# Side-chain replacements in a minibinder against a Hornefia DUF1492 domain-containing protein

Target sequence: MGRAKEFLGGYLNITEHIEQMTEELEALQRETGSISMALDGMPHGTKLSDRTGQLAVRIAEMTLEIMDERTKAWEKREEIRNVILLVDDHNLCHVLRRRYIDGKMWEEIAVEMNYTYRWVISMHGRALEEVEEILKRVPTNSH

Starting binder, 64 residues: QSAFEYFMRRLRALLRILRNSEDGGSGLSPEERLEAARKVAEVAAQVLEEQNRLFRREEWLRWW

The two are predicted to dock like this:
């Protein structure tokens, strides 16, 4: 159970990190815009000018870092997809996709699939058991 | 090949210029630094917008 859940959770962990990086990037972009407005009526120089250069470097660096993380997320999603597709039960596949790829909460999954919350939790448990067995038989990257 | 790759190349070029200016002491004028900062912000936004567009297209591809 722990190995399957850790494996399946890898994609959303990366997308959460990307979201945090994106929020920081957006804050840097807002600061750059504010400084630009403040400078339009002033002699340039010294501290504000140095700050704009520093922000530009950081914005470019973070943008590139985000692109790298998005590549990692896509690769992890492919790994997870390939394992999910080996689960024979169609309904268990749908629960796994909704939870670990789409990031939906159990209550939302239950509504979408027209199941009770308890039934979805039961299906998830069975799905994890199948994934554990698949992982014993399929080579995966264990970085 | 794509708009995404075009903007990525522009972003990397701007980063090189800004890092060289910072390290070498051959400083951009305050006006040049401000213009570079505005350009970086613009290009970074274009990179993000283009990747978001590509991401939505990938979601149209069936996984399930």
């Amino acid at each position: 159970m722990g190995r399957a859940k850790e494996f399946l959770g890898g994609y959303l962990n990366i997308t959460e990190h990307i979201e945090q990086m994106t929020e920081e990037l957006e804050a840097l972009q807002r600061e750059t815009g504010s400084i630009s407005m403040a400078l339009d009526g002033m002699p340039h120089g010294t501290k504000l000018s140095d700050r704009t250069g520093q922000l530009a470097v950081r914005i470019a660096e973070m943008t590139l870092e985000i692109m790298d993380e998005r590549t990692k997320a896509w690769e992890k999603r492919e790994e997870i997809r390939n394992v999910i597709l080996l689960v024979d039960d169609h309904n268990l596949c749908h629960v796994l996709r909704r939870r670990y790829i789409d990031g939906k909460m159990w209550e939302e999954i239950a509504v979408e699939m027209n199941y009770t919350y308890r039934w979805v939790i039961s299906m998830h448990g069975r799905a994890l058991e199948e994934v554990e067995e698949i992982l014993k038989r399929v080579p995966t990257n264990s970085h | 090949q794509s708009a995404f790759e075009y903007f990525m190349r522009r972003l990397r070029a701007l980063l090189r210029i800004l890092r060289n200016s910072e390290d070498g002491g051959s400083g951009l004028s305050p006006e040049e630094r401000l213009e570079a900062a505005r350009k970086v912000a613009e290009v970074a936004a274009q990179v993000l917008e283009e990747q978001n567009r590509l991401f939505r297209r990938e979601e149209w591809l069936r996984w399930w």

The site on the DUF1492 domain-containing protein was largely helical. Both binder helices lay against a mostly nonpolar strip formed by target A56, V57, I59, A60, T63, L64 and M67, with charged target residues such as D40, E61 and R70 nearby. The binder's C-terminal tryptophans reached target R81 and R97.

All structures and effects on binding were computed, and none was measured. Each trial was built on and compared with the best design so far, called the reference.

## Trial 1: L11E

In terms of predicted binding, L11E was a large step backward from the reference. L11, on binder helix 1, had packed against target A60, T63 and L64. Glutamate retained only L64, and the binder shifted on the target. A carboxylate is costly to bury, which probably made it a poor match for this patch.

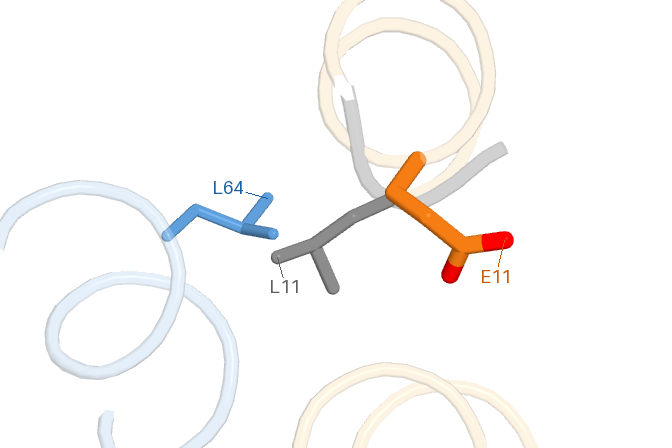
L11E near target L64, with the old binder laid onto the new pose, the old side chain in gray, the new in orange and target residues in blue. Each close-up shows one of several predicted models, with close polar atoms joined by dashes; the description keeps to bonds found in a majority of the models.

## Trial 2: L15I

The L15I variant's modelled grip on the target was far looser than before. Binder L15 had rested on target V57, A60 and E61, whereas the variant could not be placed with confidence. Isoleucine is equally nonpolar but branches closer to the backbone, suggesting that shape mattered here.

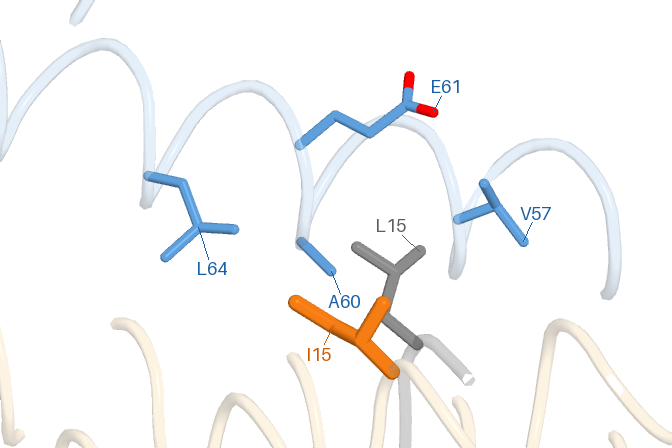
L15I with target V57, A60, E61 and L64.

## Trial 3: A44L

A44L was predicted to be strongly unfavorable for binding. A44, on binder helix 2, had sat against target T63, and with leucine no reliable binding arrangement emerged. The helices probably approached too closely here to admit a larger side chain.

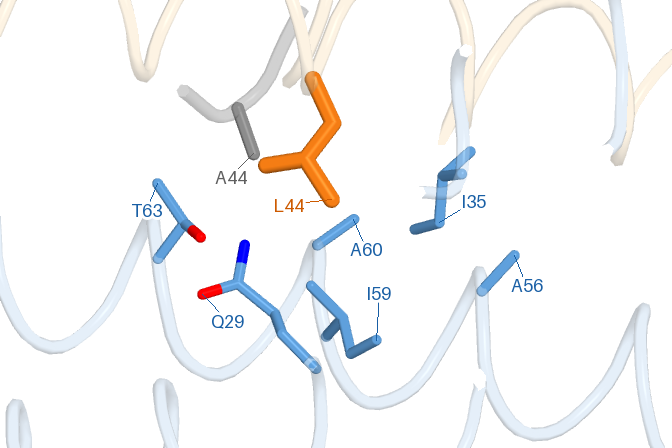
A44L with target Q29, I35, A56, I59, A60 and T63.

## Trial 4: R19K/E22K

With R19K/E22K, predicted binding moved neither up nor down. Lysine preserved the salt bridge from binder position 19 to target E61, while its packing moved from E61 to target V57. Binder E22 had only grazed V57, and K22 made no lasting contact. Either long, positive side chain appeared able to serve E61. The reference was retained.

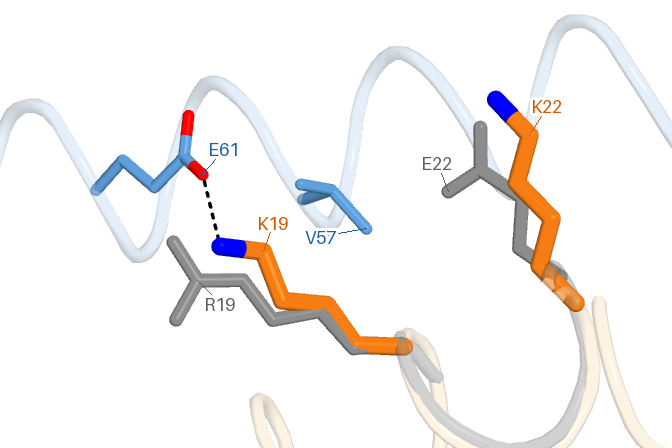
R19K/E22K with target V57 and E61.

## Trial 5: L18N/L48F

For computed binding, L18N/L48F was a major setback. Binder L18 had covered target A56 and V57, and binder L48 had lightly touched target L25 and M67. The variant's placement was uncertain. A polar amide on a nonpolar patch or a bulky ring at position 48 could each have been responsible.

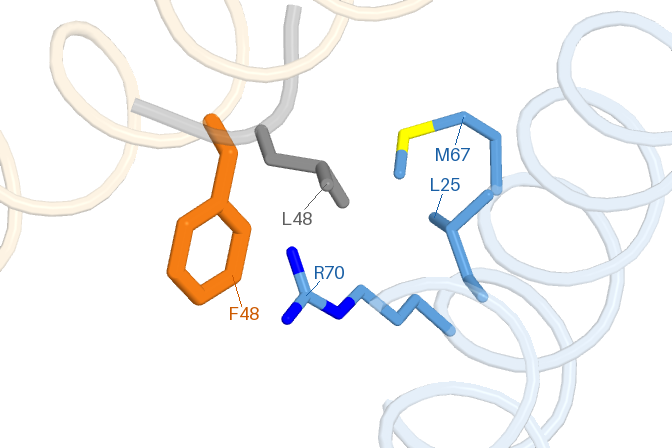
L48F with target L25, M67 and R70, the variant laid onto the earlier design's pose.

## Trial 6: P30E/V40A

The P30E/V40A variant was predicted to hold the target much more loosely. Binder P30 had made only glancing contacts, whereas E30 hydrogen-bonded to target S49 and the backbone of target G45 and T46. Binder V40 had packed on target A56, I59 and A60, but alanine scarcely reached the first two. The new hydrogen bonds thus came with poorer central packing and no net benefit.

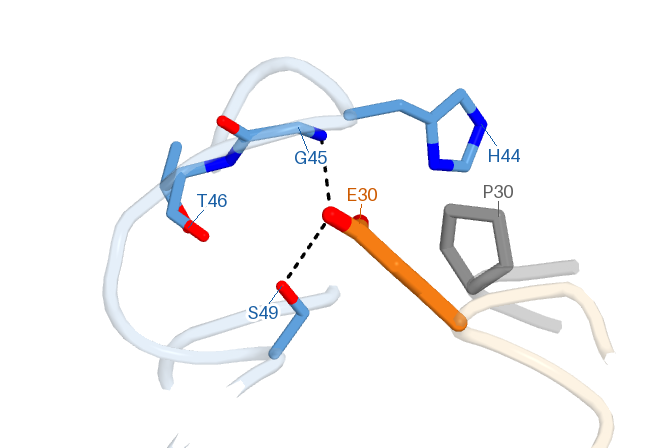
P30E with target H44, G45, T46 and S49.

## Trial 7: L48R/W63Q

L48R/W63Q was neutral for modelled binding and was not kept. Unlike the loosely engaged leucine, binder R48 packed on target L25 and formed a salt bridge with target E26. Q63 gave up the tryptophan's contact with target R81, which binder W64 took over. The changes may have offset each other, or each may have mattered little.

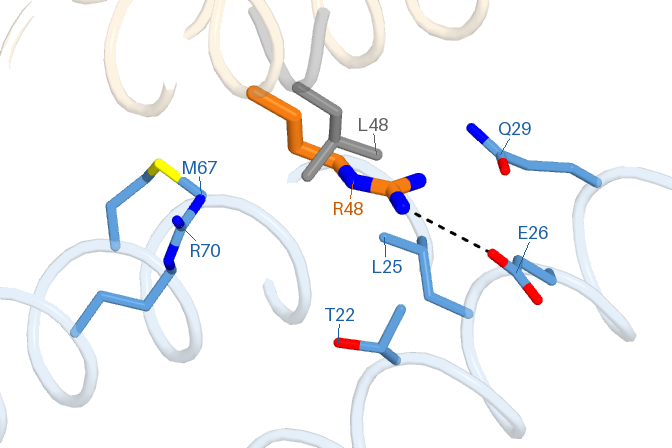
L48R with target T22, L25, E26, Q29, M67 and R70.

## Trial 8: V40A

V40A alone sent predicted binding downward. Without valine's two methyl groups, the binder position lost steady contact with target A56, I59 and A60, and the salt bridge from binder R38 to target D40 also disappeared. Valine probably filled a space that alanine could not, which would explain part of the larger decline in trial 6.

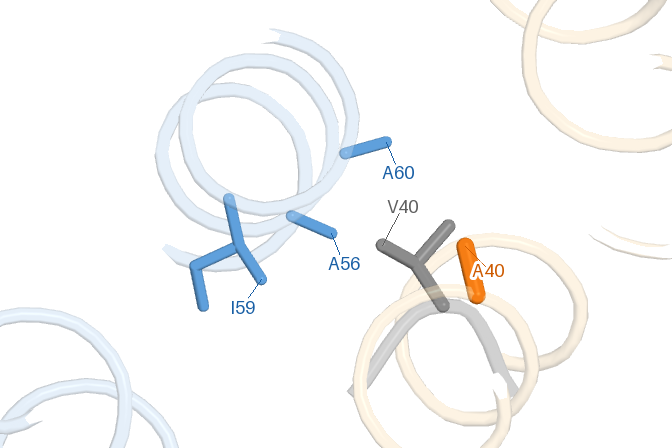
V40A with target A56, I59 and A60.

## Trial 9: L18V/W64Q

In predicted binding, L18V/W64Q fell far behind the reference. Binder L18 had contacted target A56 and V57, and binder W64 had lain against target R97. No dependable pose was found for the variant. Both replacements removed nonpolar surface, and their effects could not be separated.

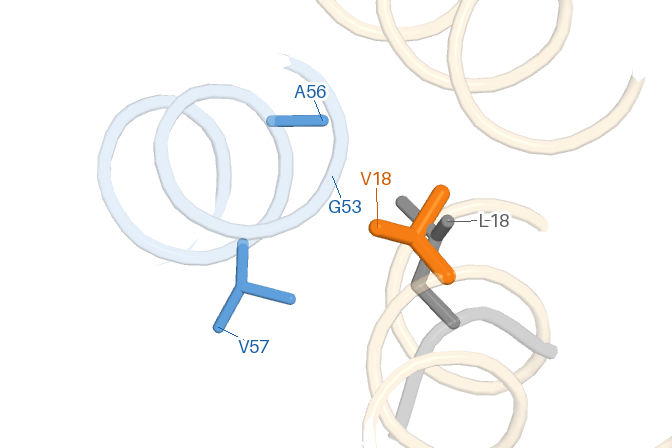
L18V with target G53, A56 and V57, the variant laid onto the earlier design's pose.

## Trial 10: R33H/Q51M

The R33H/Q51M variant's expected grip was much weaker than before. Binder R33 had skirted target D50 and its neighbors, while binder Q51 had packed on target M67 and R70 and hydrogen-bonded to R70. Methionine cannot reproduce an amide's hydrogen bonding, and histidine lacks arginine's reach and steady charge. Either might explain why the variant had no well-defined placement.

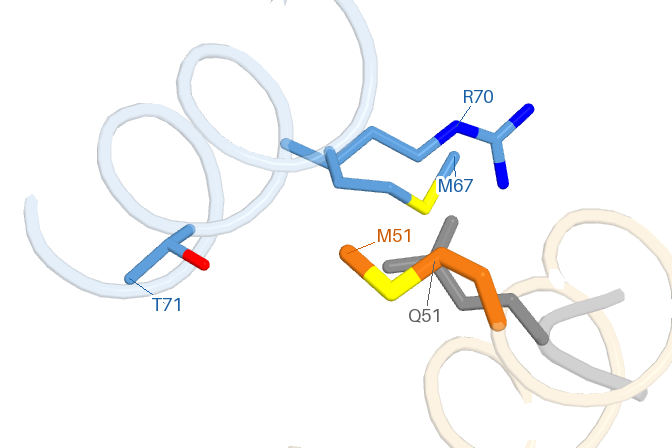
Q51M with target M67, R70 and T71.

## Trial 11: G25R/A41I

G25R/A41I was predicted to be favorable for binding and became the reference. Binder loop position 25 made no steady target contact with either residue. On helix 2, A41 had only brushed target Q29, whereas I41 packed against target T32 and A56. Filling this space plausibly outweighed the loss of a few other contacts, including the salt bridge to target D40, although A41I was not tested alone.

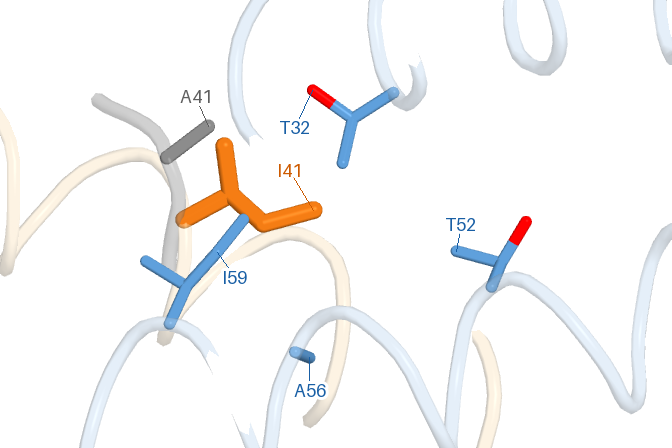
A41I with target T32, T52, A56 and I59.

## Trial 12: V47A/W63Y

With V47A/W63Y, computed binding moved upward, and both replacements were carried forward. Binder A47 kept valine's contact with target M67 but not with target T63, and Y63 lost the tryptophan's contact with target R81. Elsewhere, binder R33 gained a salt bridge to target D50, and the backbone of binder P30 hydrogen-bonded to target S49. The local contacts did not explain the gain, though smaller side chains may have let the binder settle differently.

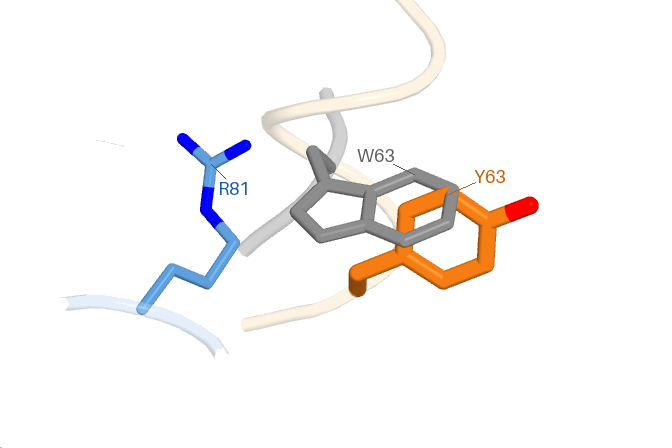
W63Y with target R81.

## Trial 13: L18V/A37S

In terms of modelled binding, L18V/A37S was a step backward. Binder position 18 moved from target A56 to G53, while S37 kept alanine's contact with target T52. Binder L11 and L15 lost their contacts with target A60 and E61, respectively. The shorter valine may have unsettled helix 1, but a cost from the more polar serine could not be excluded.

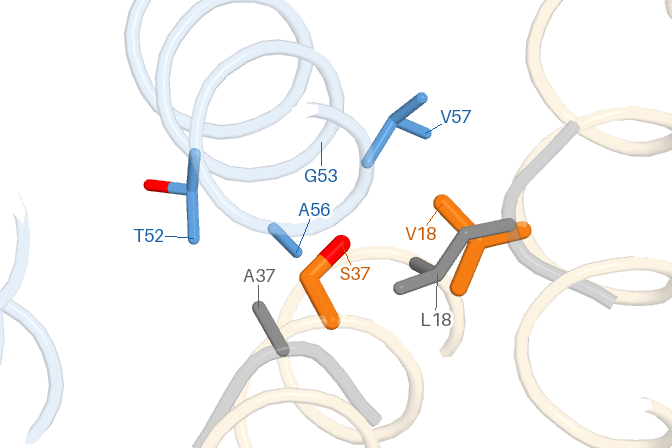
L18V/A37S with target T52, G53, A56 and V57.

## Trial 14: L34F/A47R

The L34F/A47R variant was predicted to grip far less tightly than the reference. Binder L34 had nestled among target L39, H44 and T52, and binder A47 had faced target M67. The variant could not be positioned reliably. Both replacements added bulk and one added charge, so crowding at either site was plausible.

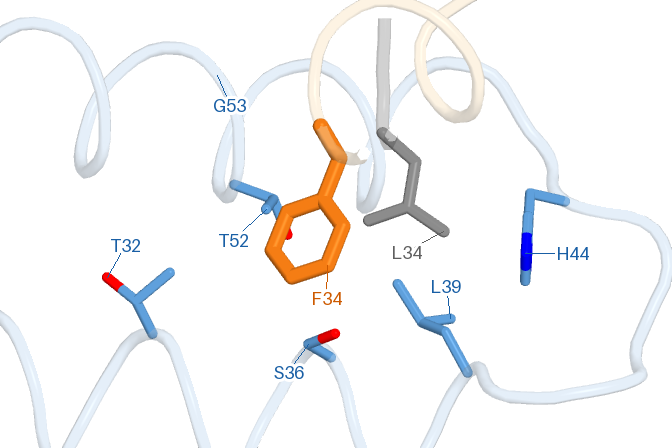
L34F with target T32, S36, L39, H44, T52 and G53, the variant laid onto the earlier design's pose.

## Trial 15: M8A

M8A was favorable for predicted binding and was adopted as the reference. Binder M8 had packed on target L64 and M67, and alanine kept only M67. Meanwhile, binder L18 regained target V57, and binder F55 gained packing on target R70 and T71. Removing the long side chain may have allowed better seating along the target helix.

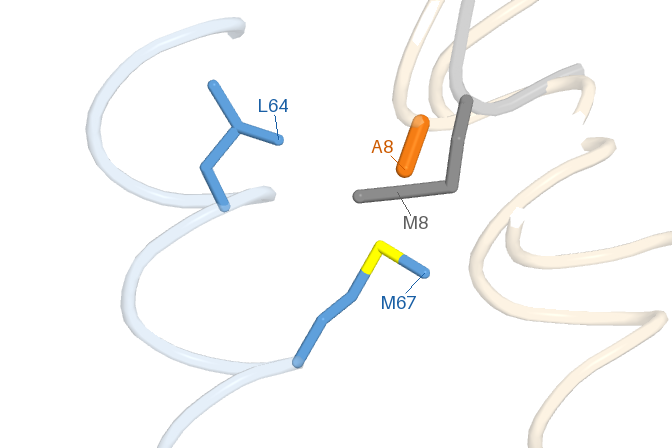
M8A with target L64 and M67.

## Trial 16: L48M/F55H

L48M/F55H drove expected binding sharply downward. Binder M48 kept leucine's packing on target T63 and I66 and added target L25, but lost the backbone hydrogen bond to target R70. Binder F55 had packed on target R70, T71 and W74, whereas the smaller, more polar histidine made only faint contacts. Binder Q51 also lost hydrogen bonds to target T71 and the M67 backbone. Weaker anchoring here was a likely cause, though neither replacement was isolated.

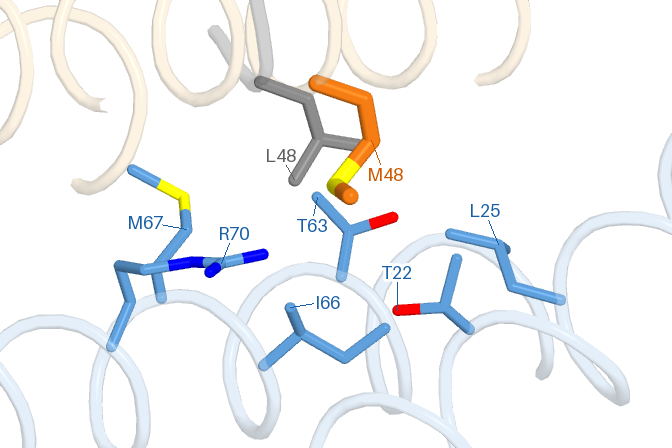
L48M with target T22, L25, T63, I66, M67 and R70.

## Trial 17: R19H

For predicted binding, R19H was a large step back from the reference. Binder H19 packed on target V57 but lost arginine's salt bridge to target E61. Lysine had also touched V57 in trial 4 while preserving that bridge, so histidine's shorter, mostly uncharged side chain was the probable liability.

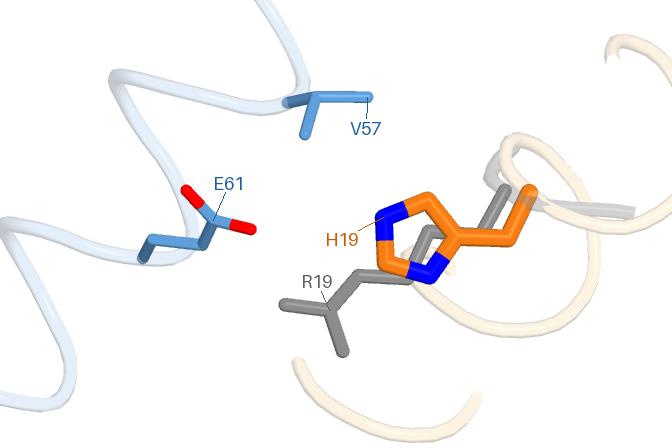
R19H with target V57 and E61.

## Resulting design and target preferences

The best design carried M8A/G25R/A41I/V47A/W63Y. It had a confidently modelled interface and was predicted to bind far better than the starting binder.

Final sequence: QSAFEYFARRLRALLRILRNSEDGRSGLSPEERLEAARKVIEVAAQALEEQNRLFRREEWLRYW

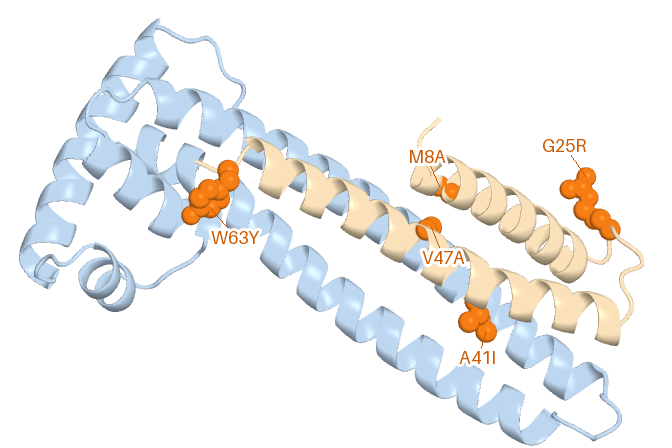
The whole final complex, with the target in pale blue, the binder in pale orange and side chains differing from the start as orange spheres.

The predictions favored closely fitted nonpolar side chains along the target strip from A56 to M67. Single replacements supported leucine at binder positions 11 and 15, valine at 40, and alanine at 8 and 44. They also supported a long, positive side chain at binder position 19, facing target E61.

Paired replacements gave weaker support for binder I41 against target T32, a small residue at binder position 47 against target M67, and retention of binder L18 and L34. Near target R70, T71 and W74, they pointed to a hydrogen-bonding glutamine at binder position 51 and a nonpolar ring at 55. Binder W64 lay among target R81, I84, L85, R97 and I101 in the final model, whereas position 63 tolerated several residues.

The predictions argued against charge at binder position 11, branching near the backbone at 15, histidine at 19, a shorter side chain at 40 and bulk at 44. Fit appeared to matter more than added contact, since some designs with smaller side chains were predicted to bind better.